Fitting an antibody to the side of a helix bundle

The side of a helix bundle is an awkward surface to grip. On this target, a bacterial four helix bundle protein, the site mixes charged and polar side chains with small nonpolar patches. An antibody has to cover those patches while making up for the water it displaces from the polar groups. All the structures and binding effects here are computed, so however believable they look, they remain predictions.

Target sequence: MSGPDPPIAGPIHSYRDLRVWQQAMTLAEACYRITRQFPKEELYGMTSQIRRAAASVPANIAEGRGRESRGEYIQFLRVAQGSLKELETHLILSHRITLTSVENVEPLLTQCEAVGKMLRALIRSLESGRK

Starting antibody Fv: VH: EVQLQQSGPELVKPGASVKMSCKASGYDFLFSLMHWVKQKPGQGLEWIGYIDPEDGKTKYNEKFKGKATLTSDKSSSTAYMELSSLTSEDSAVYYCARLYLGPYWGQGTLVTVSA VL: DIVMTQSPATLSVTPGDRVSLSCRASQSISLYLHWYRQKSHESPRLLIKYATVLESGIPSRFSGSGSGSDFTLSINSVEPEDVGVYYCQNVFEAPFTFGSGTKLEIK

The predicted pose of the binder on its target:
Amino acid sequence: MSGPDPPIAGPIHSYRDLRVWQQAMTLAEACYRITRQFPKEELYGMTSQIRRAAASVPANIAEGRGRESRGEYIQFLRVAQGSLKELETHLILSHRITLTSVENVEPLLTQCEAVGKMLRALIRSLESGRK
Amino acid sequence: EVQLQQSGPELVKPGASVKMSCKASGYDFLFSLMHWVKQKPGQGLEWIGYIDPEDGKTKYNEKFKGKATLTSDKSSSTAYMELSSLTSEDSAVYYCARLYLGPYWGQGTLVTVSA
Amino acid sequence: DIVMTQSPATLSVTPGDRVSLSCRASQSISLYLHWYRQKSHESPRLLIKYATVLESGIPSRFSGSGSGSDFTLSINSVEPEDVGVYYCQNVFEAPFTFGSGTKLEIK
């Protein structure tokens, strides 16, 4: 048995192998689940706002990974950071106005923190020239 | 700084009850679940349940329903656990813990059940 | 209840070794797994949250991998201070069960 190991993840699928993208997708799924519990009057209000911000995080990570330059990659990761902060704000507000409870919001905010940490680490690595 | 200060060790007789406390400081007590975890000497960790201090809702591990009762006091930022009908199987260290936002564990309360 | 199975039960190593600790869930828990280390006579300390995210203040020699039902905690160069019992915990749904632990010892 000789020769290289087969590739686990090629360049074509690289963003799907990113742990931060996987975490952001899991967060978005959780946000969709929780907002199903919101009153119907919020369908085009807080529900829509949370779902849009949540989906934007992994979308911008994937968009940035597909760019040719490191500078463009970083720019999209920064947009993802902005979407994440928007999401955090909507979740906090949803709790403060009693649309949801600590049981629902605390885990989501914890996942937001985890994704935020990963985004910061990735950006710092790209800025220092490390991979 | 987050701190969870638990009440001191308890030596109790079989059949009695014990109520221990966990005083929280350094964070907003009402915006985090308080979890409780059991550890028998030399053994692993068992999740007992949590309380939402904002509304008093609890969730219990079925194994501990009827054994453990979780309550909290908003004004003192203190969570409580009462263990009833004590047996030697209840001898353990009991931790209160914040598991999600900024995880932190109390120092533990040793409960010893002895005739 | 979701059963968390850890292996090996005990792992004896030499400082500098790379080690891997296994945790398997009885059903998929996605990325909803936490790793803790408990030193003798201390409270547990969170190392890794959500399977792969290093907790603040934890040395970078620790890393986590896996998703679904199979998870690994790796220490790329064990230090003497890493002695203790390592637990995984299901944070997917209540009851938030722990594994039985892996005891890490230094030879």

Antibody residues are marked HC for heavy chain or LC for light chain, and unmarked residues belong to the target. Numbering runs sequentially along each chain. Each mutant is compared with the parent sequence, the best design up to that point.

At the start, the heavy chain covers H95 and the stretch from V102 to T110. The light chain bridges two helices, reaching R19 to T26 on one and P107 to M118 on the other.

The first mutant is LC Y32P, in CDR-L1, and its predicted effect is strongly negative. The tyrosine rests against T26 and Q111 and hydrogen-bonds to Q111. With proline, the antibody cannot be placed reliably on the target. Proline lacks the tyrosine's reach and hydroxyl, and its constrained backbone may also distort the loop.

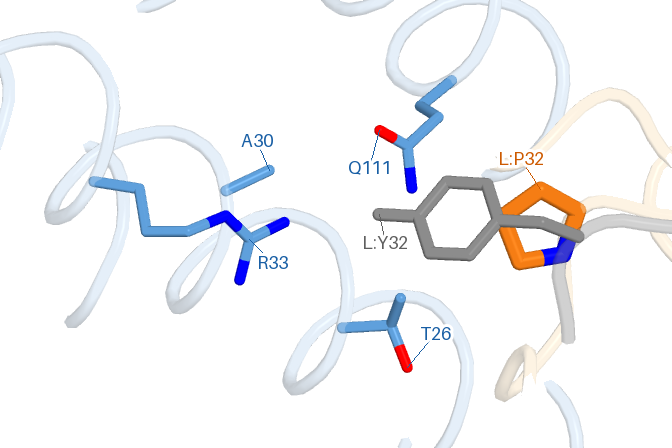
LC Y32P laid onto the parent's pose near T26, A30, R33 and Q111, with the old side chain gray, the new one orange and target residues blue. These views use one predicted model apiece and draw its polar contacts as dashes; the text counts only contacts that most of the models share.

With HC D52N, in CDR-H2, computed binding goes up sharply. Both side chains only graze S101, V102 and E103, so the contacts alone do not explain the gain. Charge probably does: aspartate should repel E103, while asparagine is similar in size, neutral and able to donate a hydrogen bond. This mutant becomes the parent sequence.

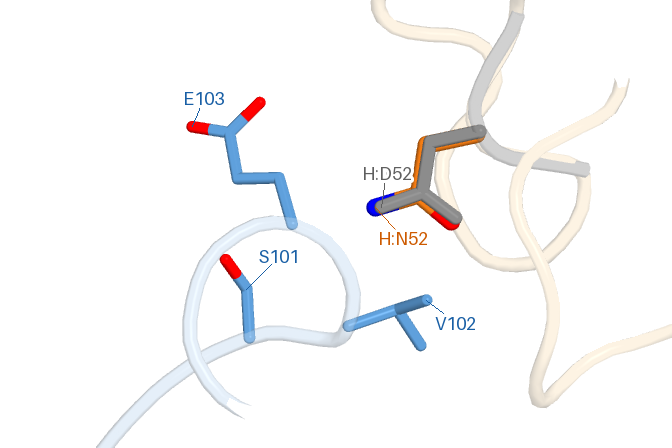
HC D52N beside target S101, V102 and E103.

HC L99F, in CDR-H3, leaves computed binding about the same. Neither leucine nor phenylalanine keeps in touch with the target, so the larger ring seems to have nothing to gain. The leucine stays.

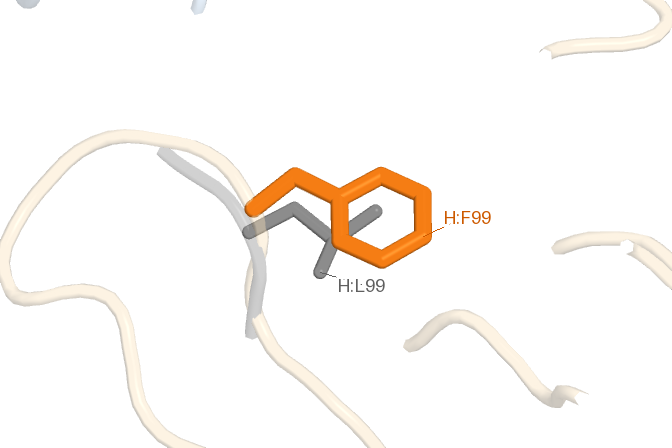
HC L99F, with no target residue close enough to draw.

Combining HC L30I, HC Y50K and LC L31M has a large negative predicted effect. Locally, little changes: HC position 30 still brushes V102, HC position 50 still brushes E103, and the LC methionine lies against Q22 and Q23 as leucine did. Elsewhere, HC L33 loses contact with V102, and LC K49 loses its salt bridge to E113. Those losses may contribute, but no single mutation can be blamed.

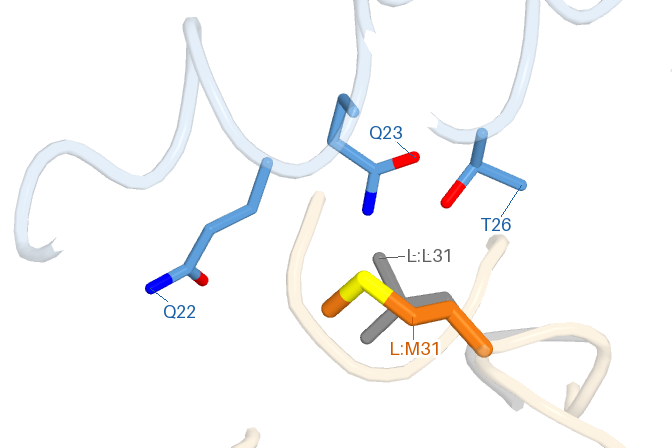
LC L31M beside target Q22, Q23 and T26.

For LC T52E, in CDR-L2, the predicted effect is positive. Threonine leans on R19 and hydrogen-bonds to Q23. Glutamate keeps both interactions, forms a salt bridge with R19 and reaches M118. Nearby, LC V53 gains contact with K117, while LC L31 slips off Q22. A long acidic side chain facing an arginine is the likely source of the gain, and the mutation joins the parent sequence.

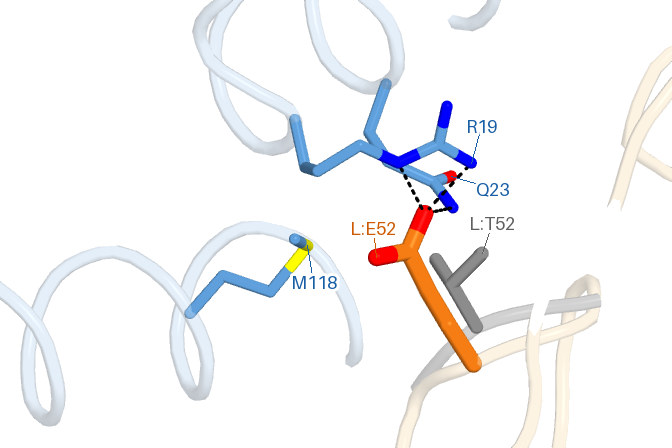
LC T52E with target R19, Q23 and M118.

HC Y100F, in CDR-H3, is predicted to be roughly neutral. Phenylalanine covers E106, P107 and T110 just as tyrosine does, although the neighboring HC L101 no longer nestles against T110. The hydroxyl appears dispensable, but removing it brings no benefit, so tyrosine is kept.

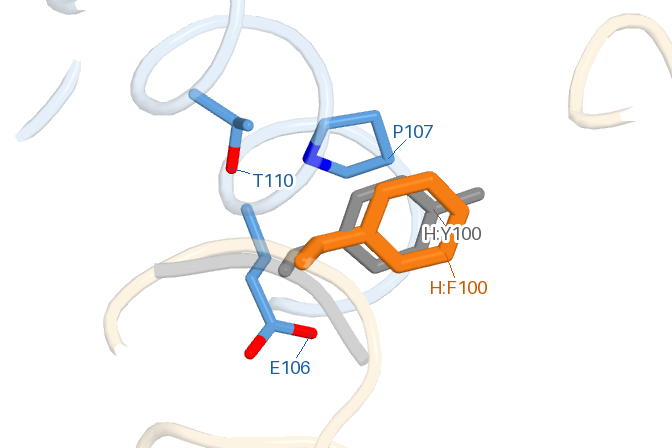
HC Y100F against target E106, P107 and T110.

Computed binding goes down steeply with HC F31Q, HC Y50K and LC V53M together. The glutamine gives up the phenylalanine's contact with H95 and only skims V102 and E106. The methionine keeps A114 and M118 but loses K117. The lysine forms a salt bridge with E103, and HC L101 picks up E113, yet HC L33 and HC N52 both leave V102, and HC N52 loses the hydrogen bond it makes to E103 in this parent. The scattered losses apparently outweigh the new contacts, though their shares cannot be separated.

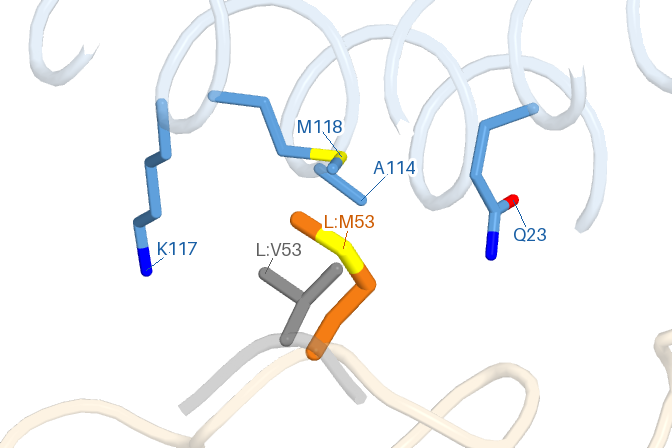
LC V53M among target Q23, A114, K117 and M118.

The mutant carrying HC S32I, HC Y100V and LC L31R has a strongly negative predicted effect, and no trustworthy bound arrangement emerges. In the parent, HC S32 hydrogen-bonds to E106, HC Y100 covers E106, P107 and T110, and LC L31 touches Q23. Isoleucine cannot make that side-chain hydrogen bond, valine is far smaller than tyrosine, and arginine brings a positive charge toward R19. Any of these could be responsible.

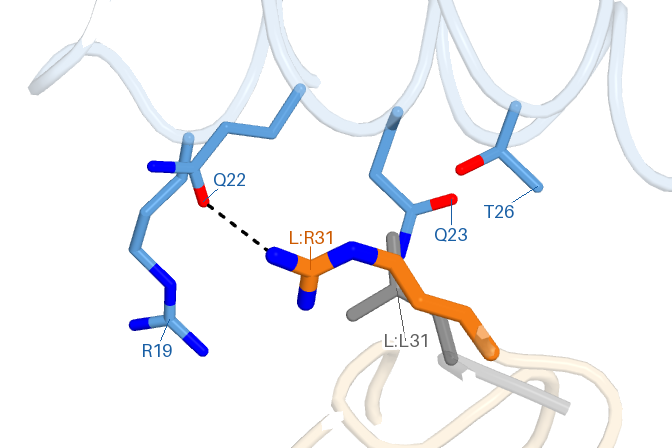
LC L31R near target R19, Q22, Q23 and T26.

LC Y50L, in CDR-L2, sends computed binding down a long way. The tyrosine lies across T110, Q111 and A114 and hydrogen-bonds to the backbone of P107, while its own backbone bonds to Q23. Leucine keeps Q23, T110 and Q111 but loses P107 and A114. LC L31 gains T26, and HC L101 loses its close fit against T110. Nonpolar bulk alone seems a poor substitute for a long ring tipped with a hydroxyl.

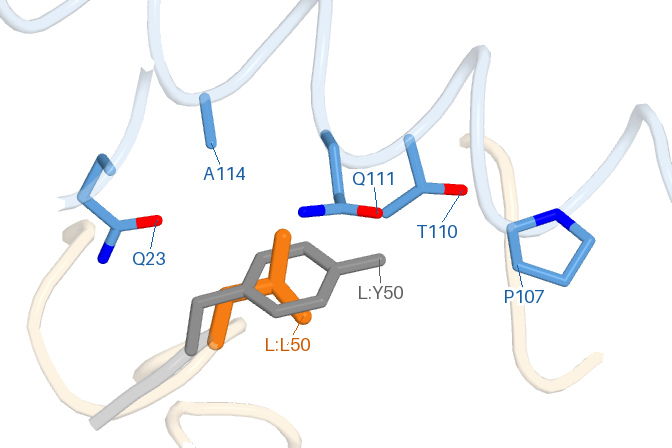
LC Y50L with target Q23, P107, T110, Q111 and A114.

The predicted effect of HC Y100R is negative and large. Arginine touches the same E106, P107 and T110 as tyrosine, and HC L101 loosens at T110, but both things also happen with the harmless phenylalanine. The contacts therefore leave the drop unexplained. Perhaps a rigid ring suits this surface better than a flexible, charged chain, which pays to shed water and forms no salt bridge with E106 in return.

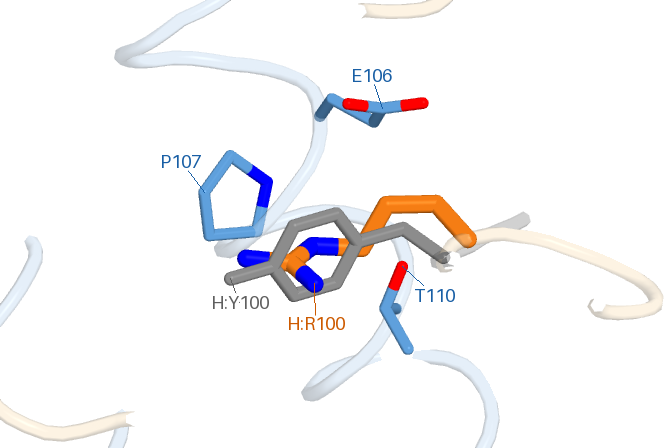
HC Y100R against target E106, P107 and T110.

With LC K49Q, LC L54P and LC S56D, in and beside CDR-L2, computed binding goes up. The framework lysine's salt bridge to E113 disappears, leaving a glutamine that just brushes T110. Proline loses the backbone hydrogen bond that leucine made to K117. Aspartate, however, turns the serine's hydrogen bond with K117 into a salt bridge. A more negative loop may suit K117, though no mutation can take the credit alone. All three enter the parent sequence.

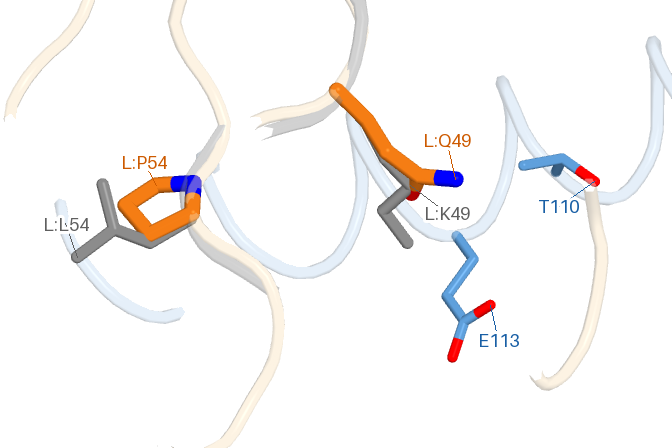
LC K49Q and LC L54P, shown with target T110 and E113.

HC E54I, LC E52D and LC D56G together have a negative predicted effect. Isoleucine loses the glutamate's hydrogen bond to H95, and glycine loses the salt bridge to K117. The shorter aspartate at LC position 52 still pairs with R19 and bonds to Q23, but falls short of M118. LC V53 gains contact with Q23. Each mutation gives something up, and the cost may be shared.

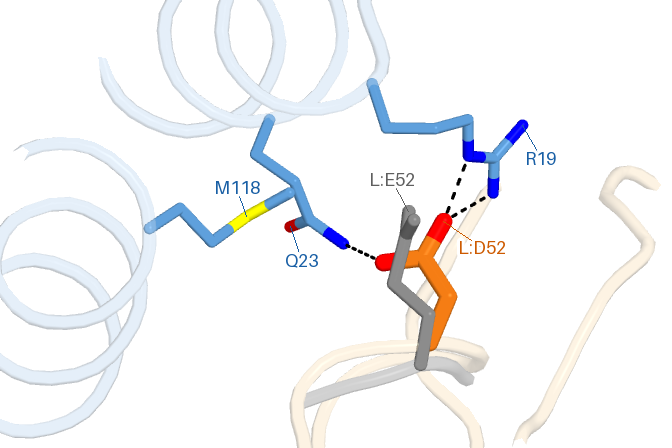
LC E52D with target R19, Q23 and M118.

Under LC Y50V, computed binding goes down sharply. Valine retains only the backbone hydrogen bond to Q23. The tyrosine's bond to P107 and its contacts with T110, Q111 and A114 all vanish, and HC L101 again eases off T110. Valine is probably too short to cover this stretch of helix.

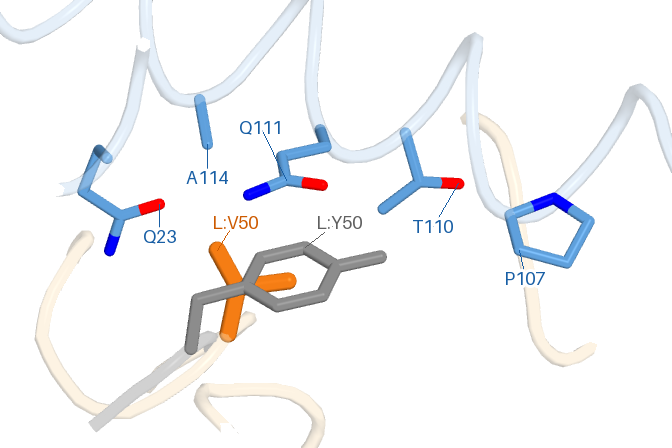
LC Y50V near target Q23, P107, T110, Q111 and A114.

LC Y50S has a strongly negative predicted effect. Like valine, serine holds only Q23, through its backbone, and HC L101 loses the same contact with T110. Serine does have a hydroxyl, but without a ring to carry it outward, it apparently cannot reach P107.

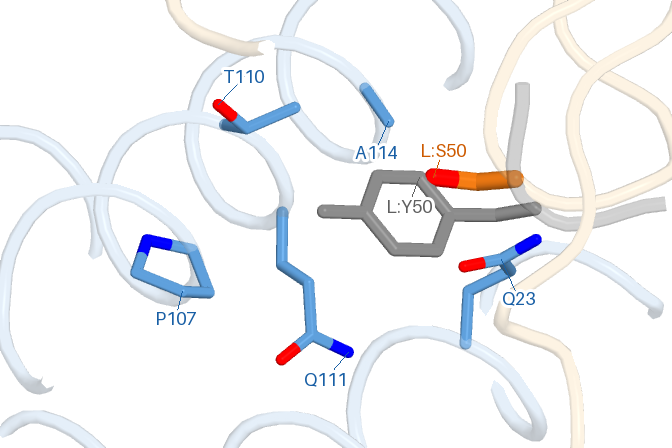
LC Y50S near target Q23, P107, T110, Q111 and A114.

LC Y50L, now made in the updated parent sequence, again brings a large fall in computed binding. Leucine keeps the backbone bond to Q23 and touches Q111, but P107, T110 and A114 are lost, as is the fit of HC L101 against T110. The changes around the loop do not seem to lessen its reliance on tyrosine.

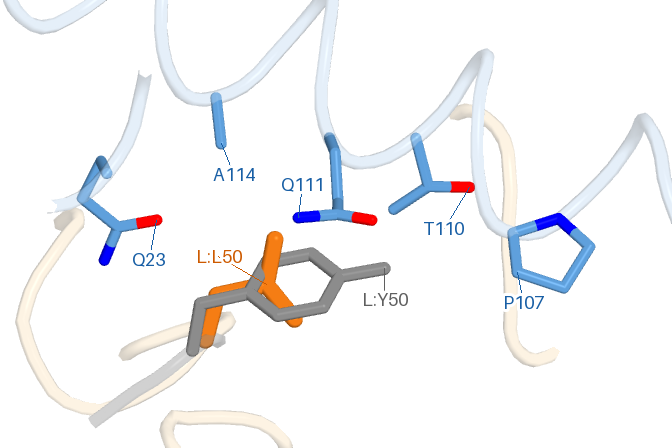
LC Y50L in the updated parent, with target Q23, P107, T110, Q111 and A114.

HC Y50K on its own, in CDR-H2, leaves computed binding essentially unchanged. Lysine lies against E103 as tyrosine does and adds a salt bridge. Meanwhile, HC N52 loses its hydrogen bond to E103, and HC L33 loses V102, so gains and losses may cancel. This suggests that the lysine alone does not account for the steep drops in the earlier combinations containing it, although their parents differ from this one. Tyrosine stays.

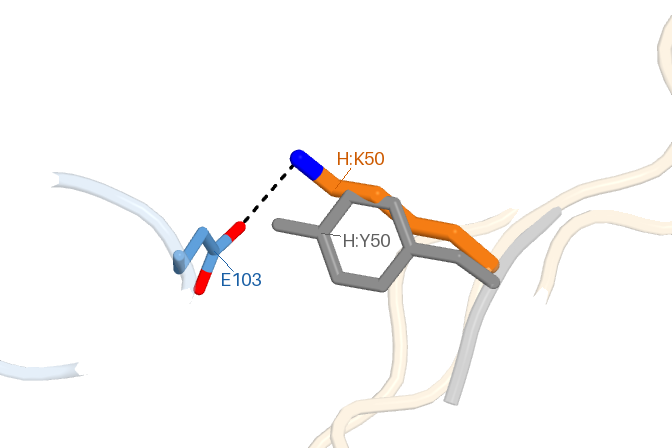
HC Y50K beside target E103.

The best design carries HC D52N together with LC K49Q, T52E, L54P and S56D. Its computed binding is far above that of the starting antibody, and its interface is modelled with confidence.

Final antibody Fv: VH: EVQLQQSGPELVKPGASVKMSCKASGYDFLFSLMHWVKQKPGQGLEWIGYINPEDGKTKYNEKFKGKATLTSDKSSSTAYMELSSLTSEDSAVYYCARLYLGPYWGQGTLVTVSA VL: DIVMTQSPATLSVTPGDRVSLSCRASQSISLYLHWYRQKSHESPRLLIQYAEVPEDGIPSRFSGSGSGSDFTLSINSVEPEDVGVYYCQNVFEAPFTFGSGTKLEIK

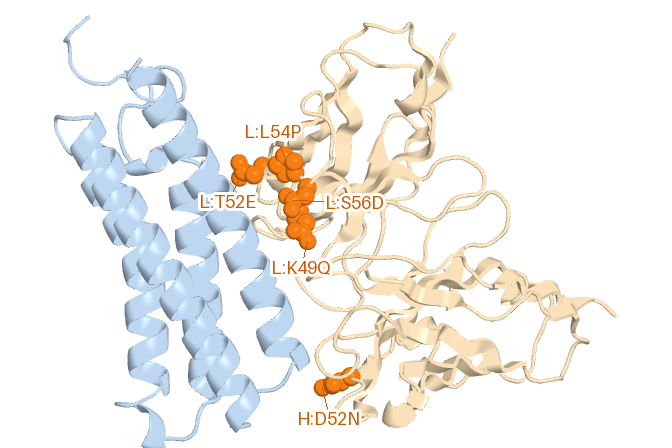
The final complex, with the target pale blue, the antibody pale orange and the side chains that differ from the start as orange spheres.

For this target, the predictions favor aromatic rings over the middle of the site. LC position 50 wants tyrosine, covering T110, Q111 and A114 and bonding to the P107 backbone. HC position 100 takes tyrosine or phenylalanine over E106, P107 and T110, and LC Y32 is worth keeping against T26 and Q111. HC F31, S32, L33, E54 and L101, along with LC V53, also carry the modelled interface, though none is tested alone.

Around that core, the predictions favor matching the target's charges: neutral asparagine at HC position 52 beside E103, glutamate at LC position 52 facing R19 and, less certainly, aspartate at LC position 56 joining LC E55 at K117. They argue against an acid at HC position 52, proline at LC position 32, arginine at HC position 100 and smaller nonaromatic residues at LC position 50. A new salt bridge may also gain nothing if it displaces contacts that are already there.